The target was a response regulator transcription factor from Actinomycetes, possibly represented here by a single domain. The binding site was a largely helical surface, together with adjoining loops, that drew on both ends of the chain.

Target sequence: MSSREELTDRELSILRALQGPATQREIGAALFLSINTVKAYNKSLYRKLGVASRHDAVTAARELGLI

Starting nanobody (VHH) sequence: QVQLVESGGGLVQAGGSLRLSCAVSGRTDSIAAVGWFRQAPGKEREFVATILWKSGLTLYADSVKGRFTISRDTAKNMVFLQMNSLKIEDTALYYCAVLERRRGVRMNEPEGYAYWGQGTQVTVSS

Backbone model:
């Protein structure tokens, strides 16, 4: 566990789901979130990681050891 | 445990080019990313570019996109910053820094980086 961890449990759940084939709508359905809420989490995740795409977010998260 | 030594700084005219090098040594097996940051007098240290060690994925500050290129040579444990079309505003002390696995999320902020070089000065004149 890193003392500099800034991802919430919800952000981490979404990040793990981004590894698979699910759309934002499907992720929302699985987590009981609206599509707009999922989009907001994705935007926050991408900003925190410094990336602009789902693929880069997953790549960075894996190399940083977050997932 | 990780040592970083920057080189390649100097005085250059606006519009010119310069290439910075960062030699990384010590225990390198936990490195996730190596980044370049810069600090001008009276300003806070700011992000320039970073590269993920294994994939080579690159991130750039908006102010340097299209002008600067970060690269790495994993066999030589070197990271480079090619700086083209230099502007007076690029004048700063440039640092390389290491972000370790499981030590942070934000690759574009200095707080997550645990190991830092002493910096190399870049001065751009008109």
């Amino acid at each position: 566990m890193s003392s500099r961890e800034e991802l919430t449990d919800r952000e981490l759940s979404i990040l793990r789901a981004l590894q698979g084939p699910a759309t934002q709508r499907e992720i929302g359905a699985a987590l009981f979130l609206s599509i707009n809420t999922v989009k907001a989490y994705n935007k926050s995740l991408y900003r925190k990681l410094g990336v602009a795409s789902r693929h880069d977010a997953v790549t960075a998260a894996r190399e940083l050891g977050l997932i | 445990q990780v040592q970083l030594v920057e080189s390649g700084g100097g005085l250059v005219q606006a519009g010119g080019s310069l290439r910075l090098s960062c030699a990384v040594s010590g225990r390198t097996d936990s490195i996730a990313a190596v980044g370049w940051f810069r600090q001008a007098p009276g300003k806070e240290r700011e992000f320039v570019a970073t590269i993920l060690w294994k994939s080579g994925l690159t991130l750039y500050a908006d102010s340097v996109k299209g002008r600067f290129t970060i690269s790495r040579d994993t066999a030589k444990n070197m990271v480079f910053l090619q700086m083209n079309s230099l502007k007076i505003e690029d004048t700063a002390l440039y640092y390389c820094a290491v972000l370790e696995r499981r030590r942070g999320v934000r690759m574009n902020e200095p707080e997550g980086y645990a190991y830092w070089g002493q910096g190399t000065q870049v001065t751009v004149s008109s």

Residues were numbered sequentially along each chain, without an antibody numbering scheme. All structures and binding outcomes described here were computational predictions rather than measurements. Each trial mutated the parent sequence, meaning the best nanobody so far, and was compared with it.

## Trial 1: R106K

R106K in CDR3 left computed binding essentially unchanged and was not adopted. Arg106 had formed a salt bridge with target Glu6 and packed against target Lys48, despite their like charges. Lysine kept only the packing, so the lost attraction may have been offset by reduced repulsion.

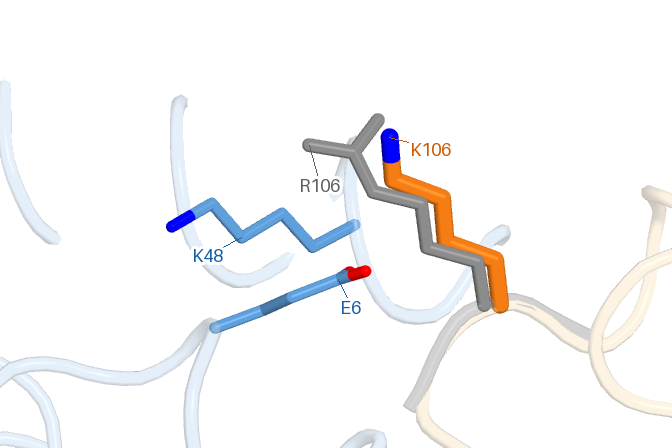
R106K near target Glu6 and Lys48, with the old side chain in gray, the new one in orange and target residues in blue. These views use one predicted model apiece and draw its polar contacts as dashes; a bond that most other predictions lack is treated as absent in the text.

## Trial 2: R101H

The CDR3 mutation R101H ranked lower and was discarded. Arg101 had hydrogen-bonded to the backbone of target Arg62 and Glu63, whereas histidine rested against target Leu64 and Gly65. The shorter side chain probably could not reach the same backbone groups.

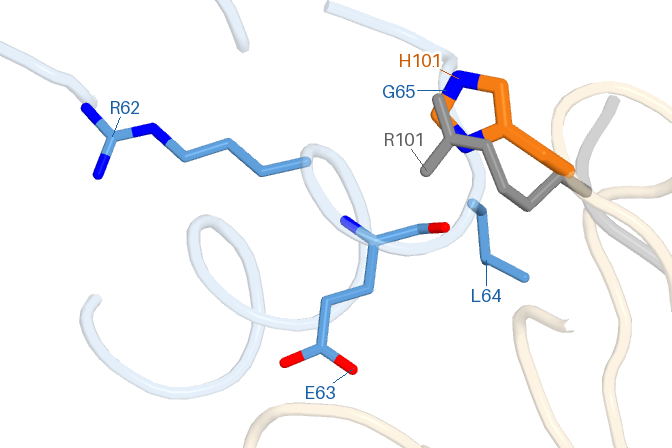
R101H with target Arg62, Glu63, Leu64 and Gly65.

## Trial 3: G112K

G112K in CDR3 was predicted to improve binding, and the variant became the parent sequence. Gly112 had made no consistent target contact, and lysine only grazed target Glu5. Positive charge near this acidic stretch may have helped, although so slight a contact did not establish the cause.

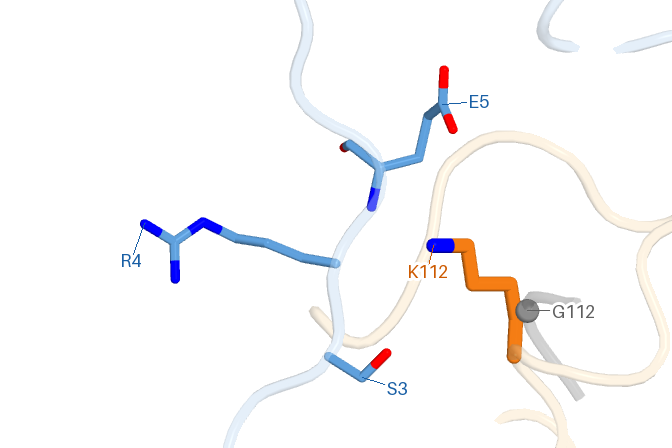
G112K beside target Ser3, Arg4 and Glu5.

## Trial 4: V105G

With V105G in CDR3, computed binding went down sharply, and valine was retained. Val105 had nestled among target Leu7, Lys48, Leu49 and Leu66, while the glycine variant could not be placed reliably on the target. Removing the side chain probably emptied a largely hydrophobic pocket that anchored the loop.

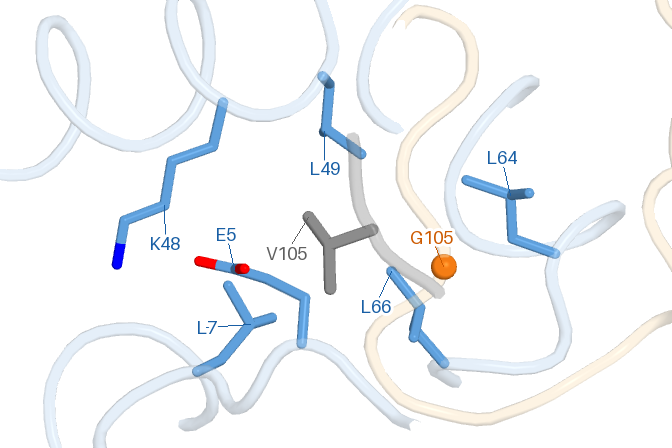
V105G laid onto the earlier design's pose, with target Leu7, Lys48, Leu49 and Leu66.

## Trial 5: M107R

M107R in CDR3 was superior by the score and was carried forward. Arginine preserved methionine's packing against target Leu64 and added a hydrogen bond to the backbone of target Leu49, a plausible source of the gain. Binder Arg106 also gained a backbone hydrogen bond to target Glu6. However, binder Glu109 approached that same acidic residue, and binder Leu99 lost its packing against Leu64.

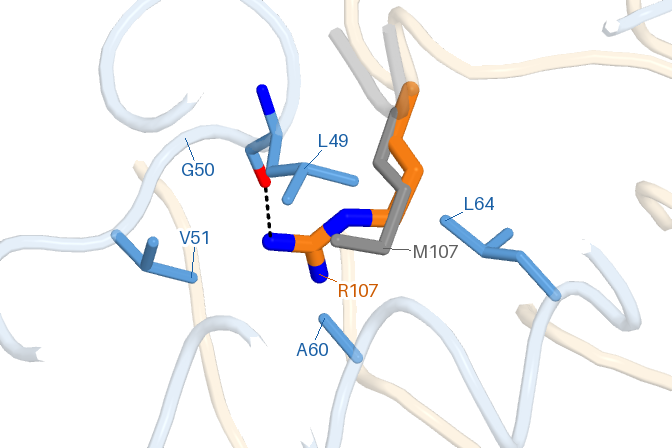
M107R with target Leu49, Gly50 and Leu64.

## Trial 6: L57F

Predicted affinity was much lower with L57F in CDR2, so leucine stayed. Both side chains packed against target Asp56, and the contacts did not explain the drop. The larger, rigid ring may have fitted this surface poorly.

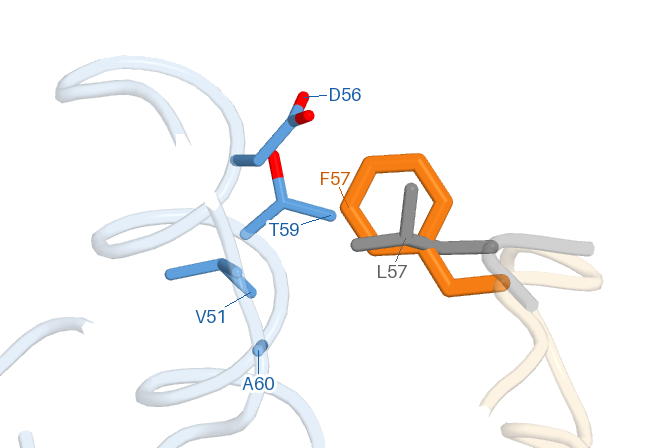
L57F with target Asp56, Thr59 and Ala60.

## Trial 7: S55N

S55N in CDR2 was predicted to impair binding and was set aside. Ser55 had hydrogen-bonded to target Glu63 through both backbone and side chain. Asparagine packed against target Thr59 and Glu63 but kept only the backbone bond, and binder Lys54 stopped packing against Glu63. The small hydroxyl appeared better placed to engage this glutamate.

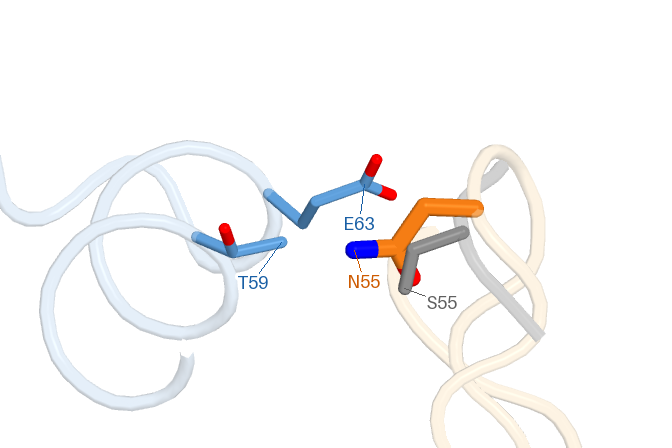
S55N beside target Thr59 and Glu63.

## Trial 8: R102G and N108Y

Together, R102G and N108Y in CDR3 ranked higher, and both entered the parent sequence. Gly102 kept the backbone-to-backbone hydrogen bond with target Leu64, which required no side chain, but lost arginine's packing against target Gly65. Tyr108 lay against target Lys48, where asparagine had lacked a steady contact. Binder Arg106 no longer had its charge close to Lys48, and binder Val105 lost contact with target Leu7. Aromatic packing and reduced repulsion were plausible benefits, but neither mutation was tested alone.

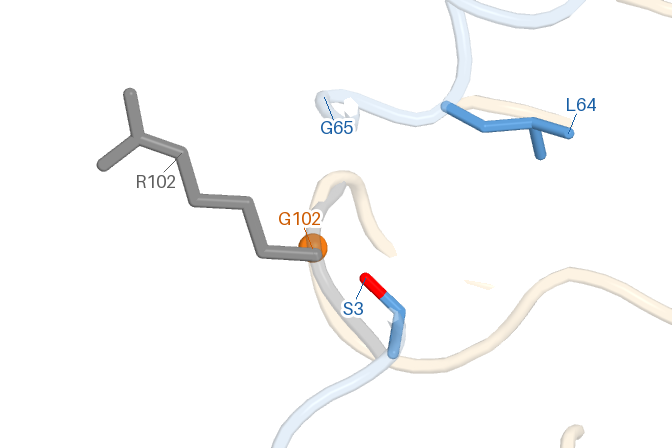
R102G with target Ser3, Leu64 and Gly65.

## Trial 9: G104R

G104R in CDR3 was markedly inferior by the score and was rejected. Gly104 had lightly touched target Ser3, Glu6 and Leu64, whereas arginine brushed target Leu64 and Leu66. Binder Val105 and Arg106 lost their backbone hydrogen bonds to Glu6, Val105 left Ser3, and binder Arg103 came near the like charge of target Arg16. Glycine probably permitted a loop shape that a bulky residue disturbed.

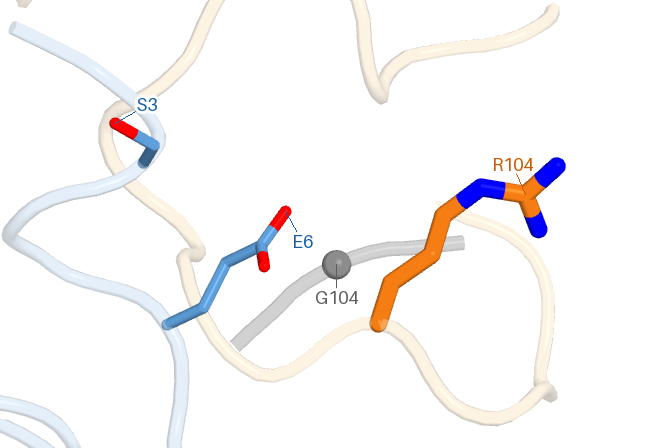
G104R near target Ser3 and Glu6.

## Trial 10: L52V and L59F

Computed binding fell steeply when L52V and L59F were combined in CDR2, and neither was kept. Leu52 had packed against target Ala60, Glu63 and Leu64, and Leu59 against target Gly50. The variant had no dependable binding pose. Lost reach at position 52, added bulk at position 59, or both could have been responsible.

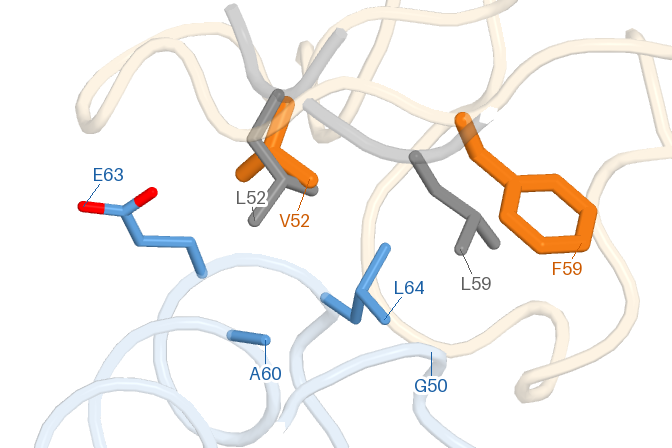
L52V and L59F with target Gly50, Ala60, Glu63 and Leu64.

## Trial 11: L99I

L99I in CDR3 ranked about level with the parent sequence, which was retained. Leu99 had only skimmed target Leu64, and isoleucine made no consistent contact, suggesting a peripheral position. Binder Val105 also lost packing against target Lys48 and Leu49, without an evident penalty.

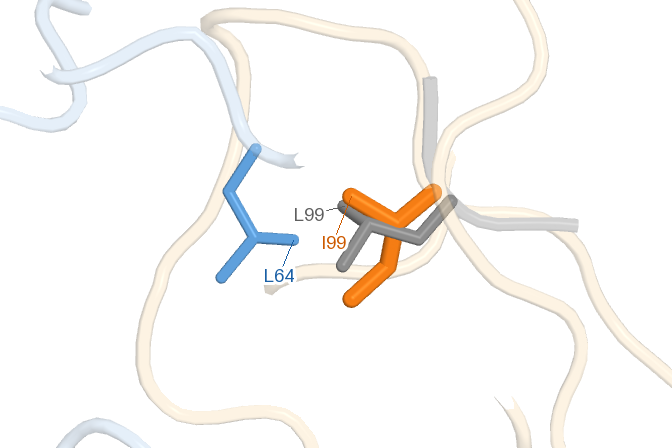
L99I near target Leu64.

## Trial 12: R107Y

R107Y in CDR3 was predicted to impair binding severely and was dropped. Arg107 had hydrogen-bonded to the backbone of target Leu49 while packing against target Leu64, but the tyrosine variant yielded no trustworthy pose. A rigid ring may not have fitted a space that accepted the flexible chains of arginine and methionine.

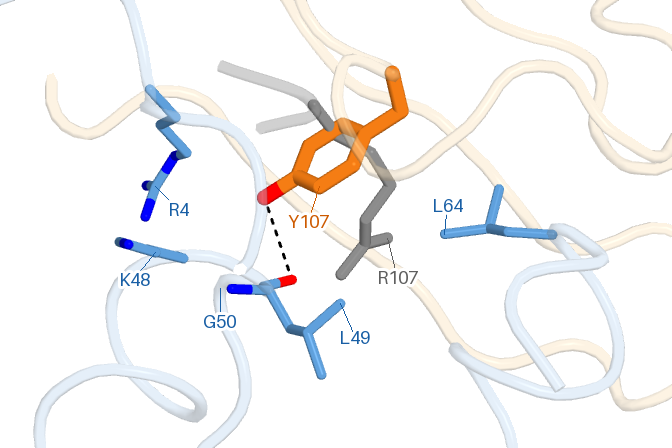
R107Y with target Lys48, Leu49, Gly50 and Leu64.

## Trial 13: W53S

Predicted affinity was about the same with W53S in CDR2, and the mutation was not taken up. Tryptophan and serine each made only glancing contact with target Glu63, so the large ring apparently contributed little to the interface.

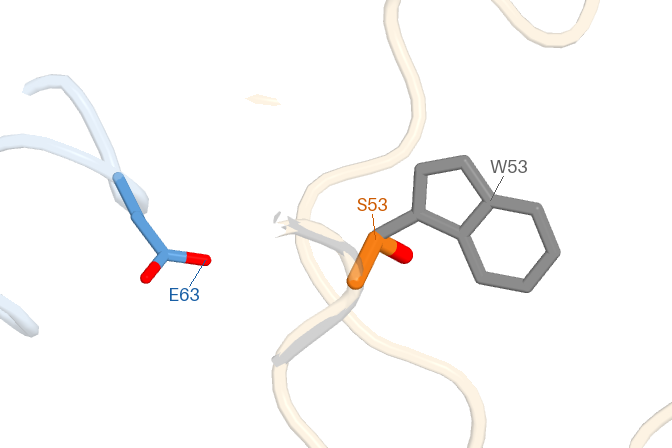
W53S beside target Glu63.

## Trial 14: V105Y

V105Y in CDR3 ranked far lower, leaving valine in place. Tyrosine still packed against target Glu6, Lys48, Leu49 and Leu66, and exchanged target Ser3 for Leu7. However, binder positions 105 and 106 lost their backbone hydrogen bonds to Glu6, and Arg106 also lost its salt bridge and packing there. A new hydrogen bond from binder Arg107 to the backbone of target Gly50 did not compensate. Given the glycine result, the pocket seemed to require a side chain of moderate size.

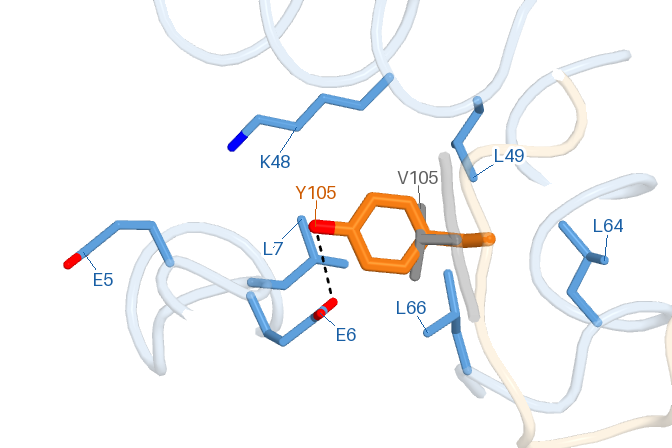
V105Y with target Glu6, Leu7, Lys48, Leu49 and Leu66.

## Trial 15: R106G

R106G in CDR3 was far inferior by the score and was not retained. Arg106 had packed against target Glu6 and Lys48, holding Glu6 through a salt bridge and a backbone hydrogen bond. Glycine merely grazed target Glu5. Binder Val105 lost its Ser3 contact and its hydrogen bond to Glu6, binder Tyr108 moved from Lys48 to Glu5, and binder Glu109 hydrogen-bonded to target Ser3. Because lysine had been tolerated in an earlier parent sequence, a long side chain that supported the loop may have mattered more than the salt bridge alone.

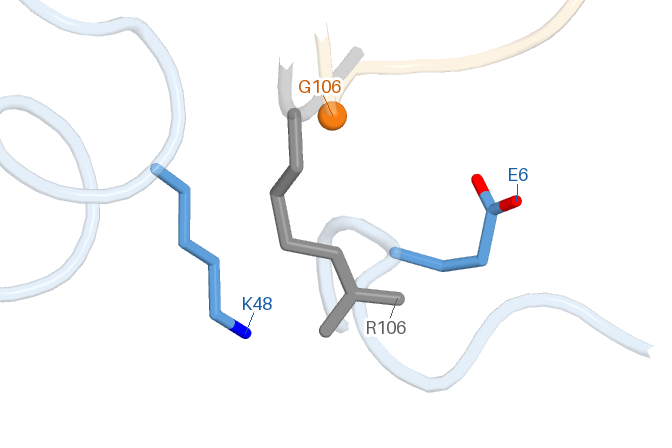
R106G with target Glu6 and Lys48.

## Trial 16: R107M

Computed binding went down with the CDR3 reversion R107M, so arginine remained. Methionine packed against target Leu64 but could not hydrogen-bond to the backbone of target Leu49. Binder Leu99 and Val105 regained packing against target Leu64 and Leu7, respectively, while binder Leu52, Arg106 and Tyr108 lost packing contacts. The charge of Arg106 again lay near target Lys48. This comparison supported the inference that arginine's polar tip was useful at position 107.

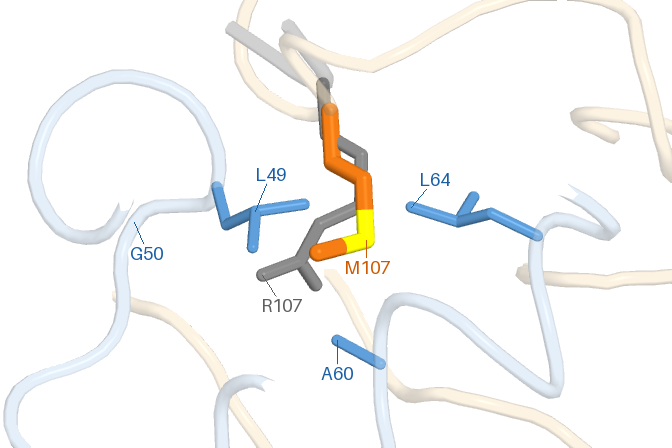
R107M with target Leu49, Gly50 and Leu64.

## Final design and target preferences

The best design, obtained in trial 8, carried R102G, M107R, N108Y and G112K. It ranked far higher than the starting nanobody, and its interface was predicted with confidence.

Final sequence: QVQLVESGGGLVQAGGSLRLSCAVSGRTDSIAAVGWFRQAPGKEREFVATILWKSGLTLYADSVKGRFTISRDTAKNMVFLQMNSLKIEDTALYYCAVLERGRGVRRYEPEKYAYWGQGTQVTVSS

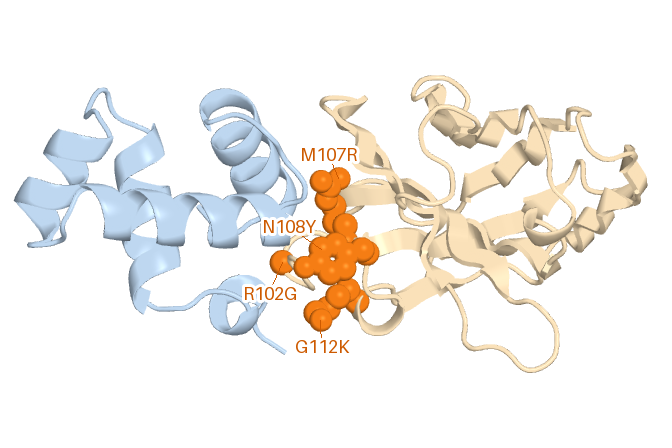
The final complex, with the target in pale blue, the binder in pale orange and side chains that differ from the start as orange spheres.

In CDR3, the predictions favored a compact hydrophobic residue at position 105, against target Lys48, Leu49 and Leu66, flanked by glycine at 104 and a long, basic side chain at 106. Arginine was preferred at 107, where it reached both the Leu49 backbone and Leu64, and over histidine at 101. Lysine was favored at 112 and formed a salt bridge with target Glu6 in the final model. Gly102 and Tyr108 were supported only as a pair.

In CDR2, the predictions favored serine at 55 for hydrogen bonding to target Glu63, leucine at 57 against target Asp56, and retention of the Leu52 and Leu59 pair. Positions 53 and 99 tolerated the substitutions tried. The main changes to avoid, according to the predictions, were aromatic rings at 57, 105 or 107, glycine at 105 or 106, and added bulk at 104 that disturbed the loop's hydrogen bonds to target Glu6.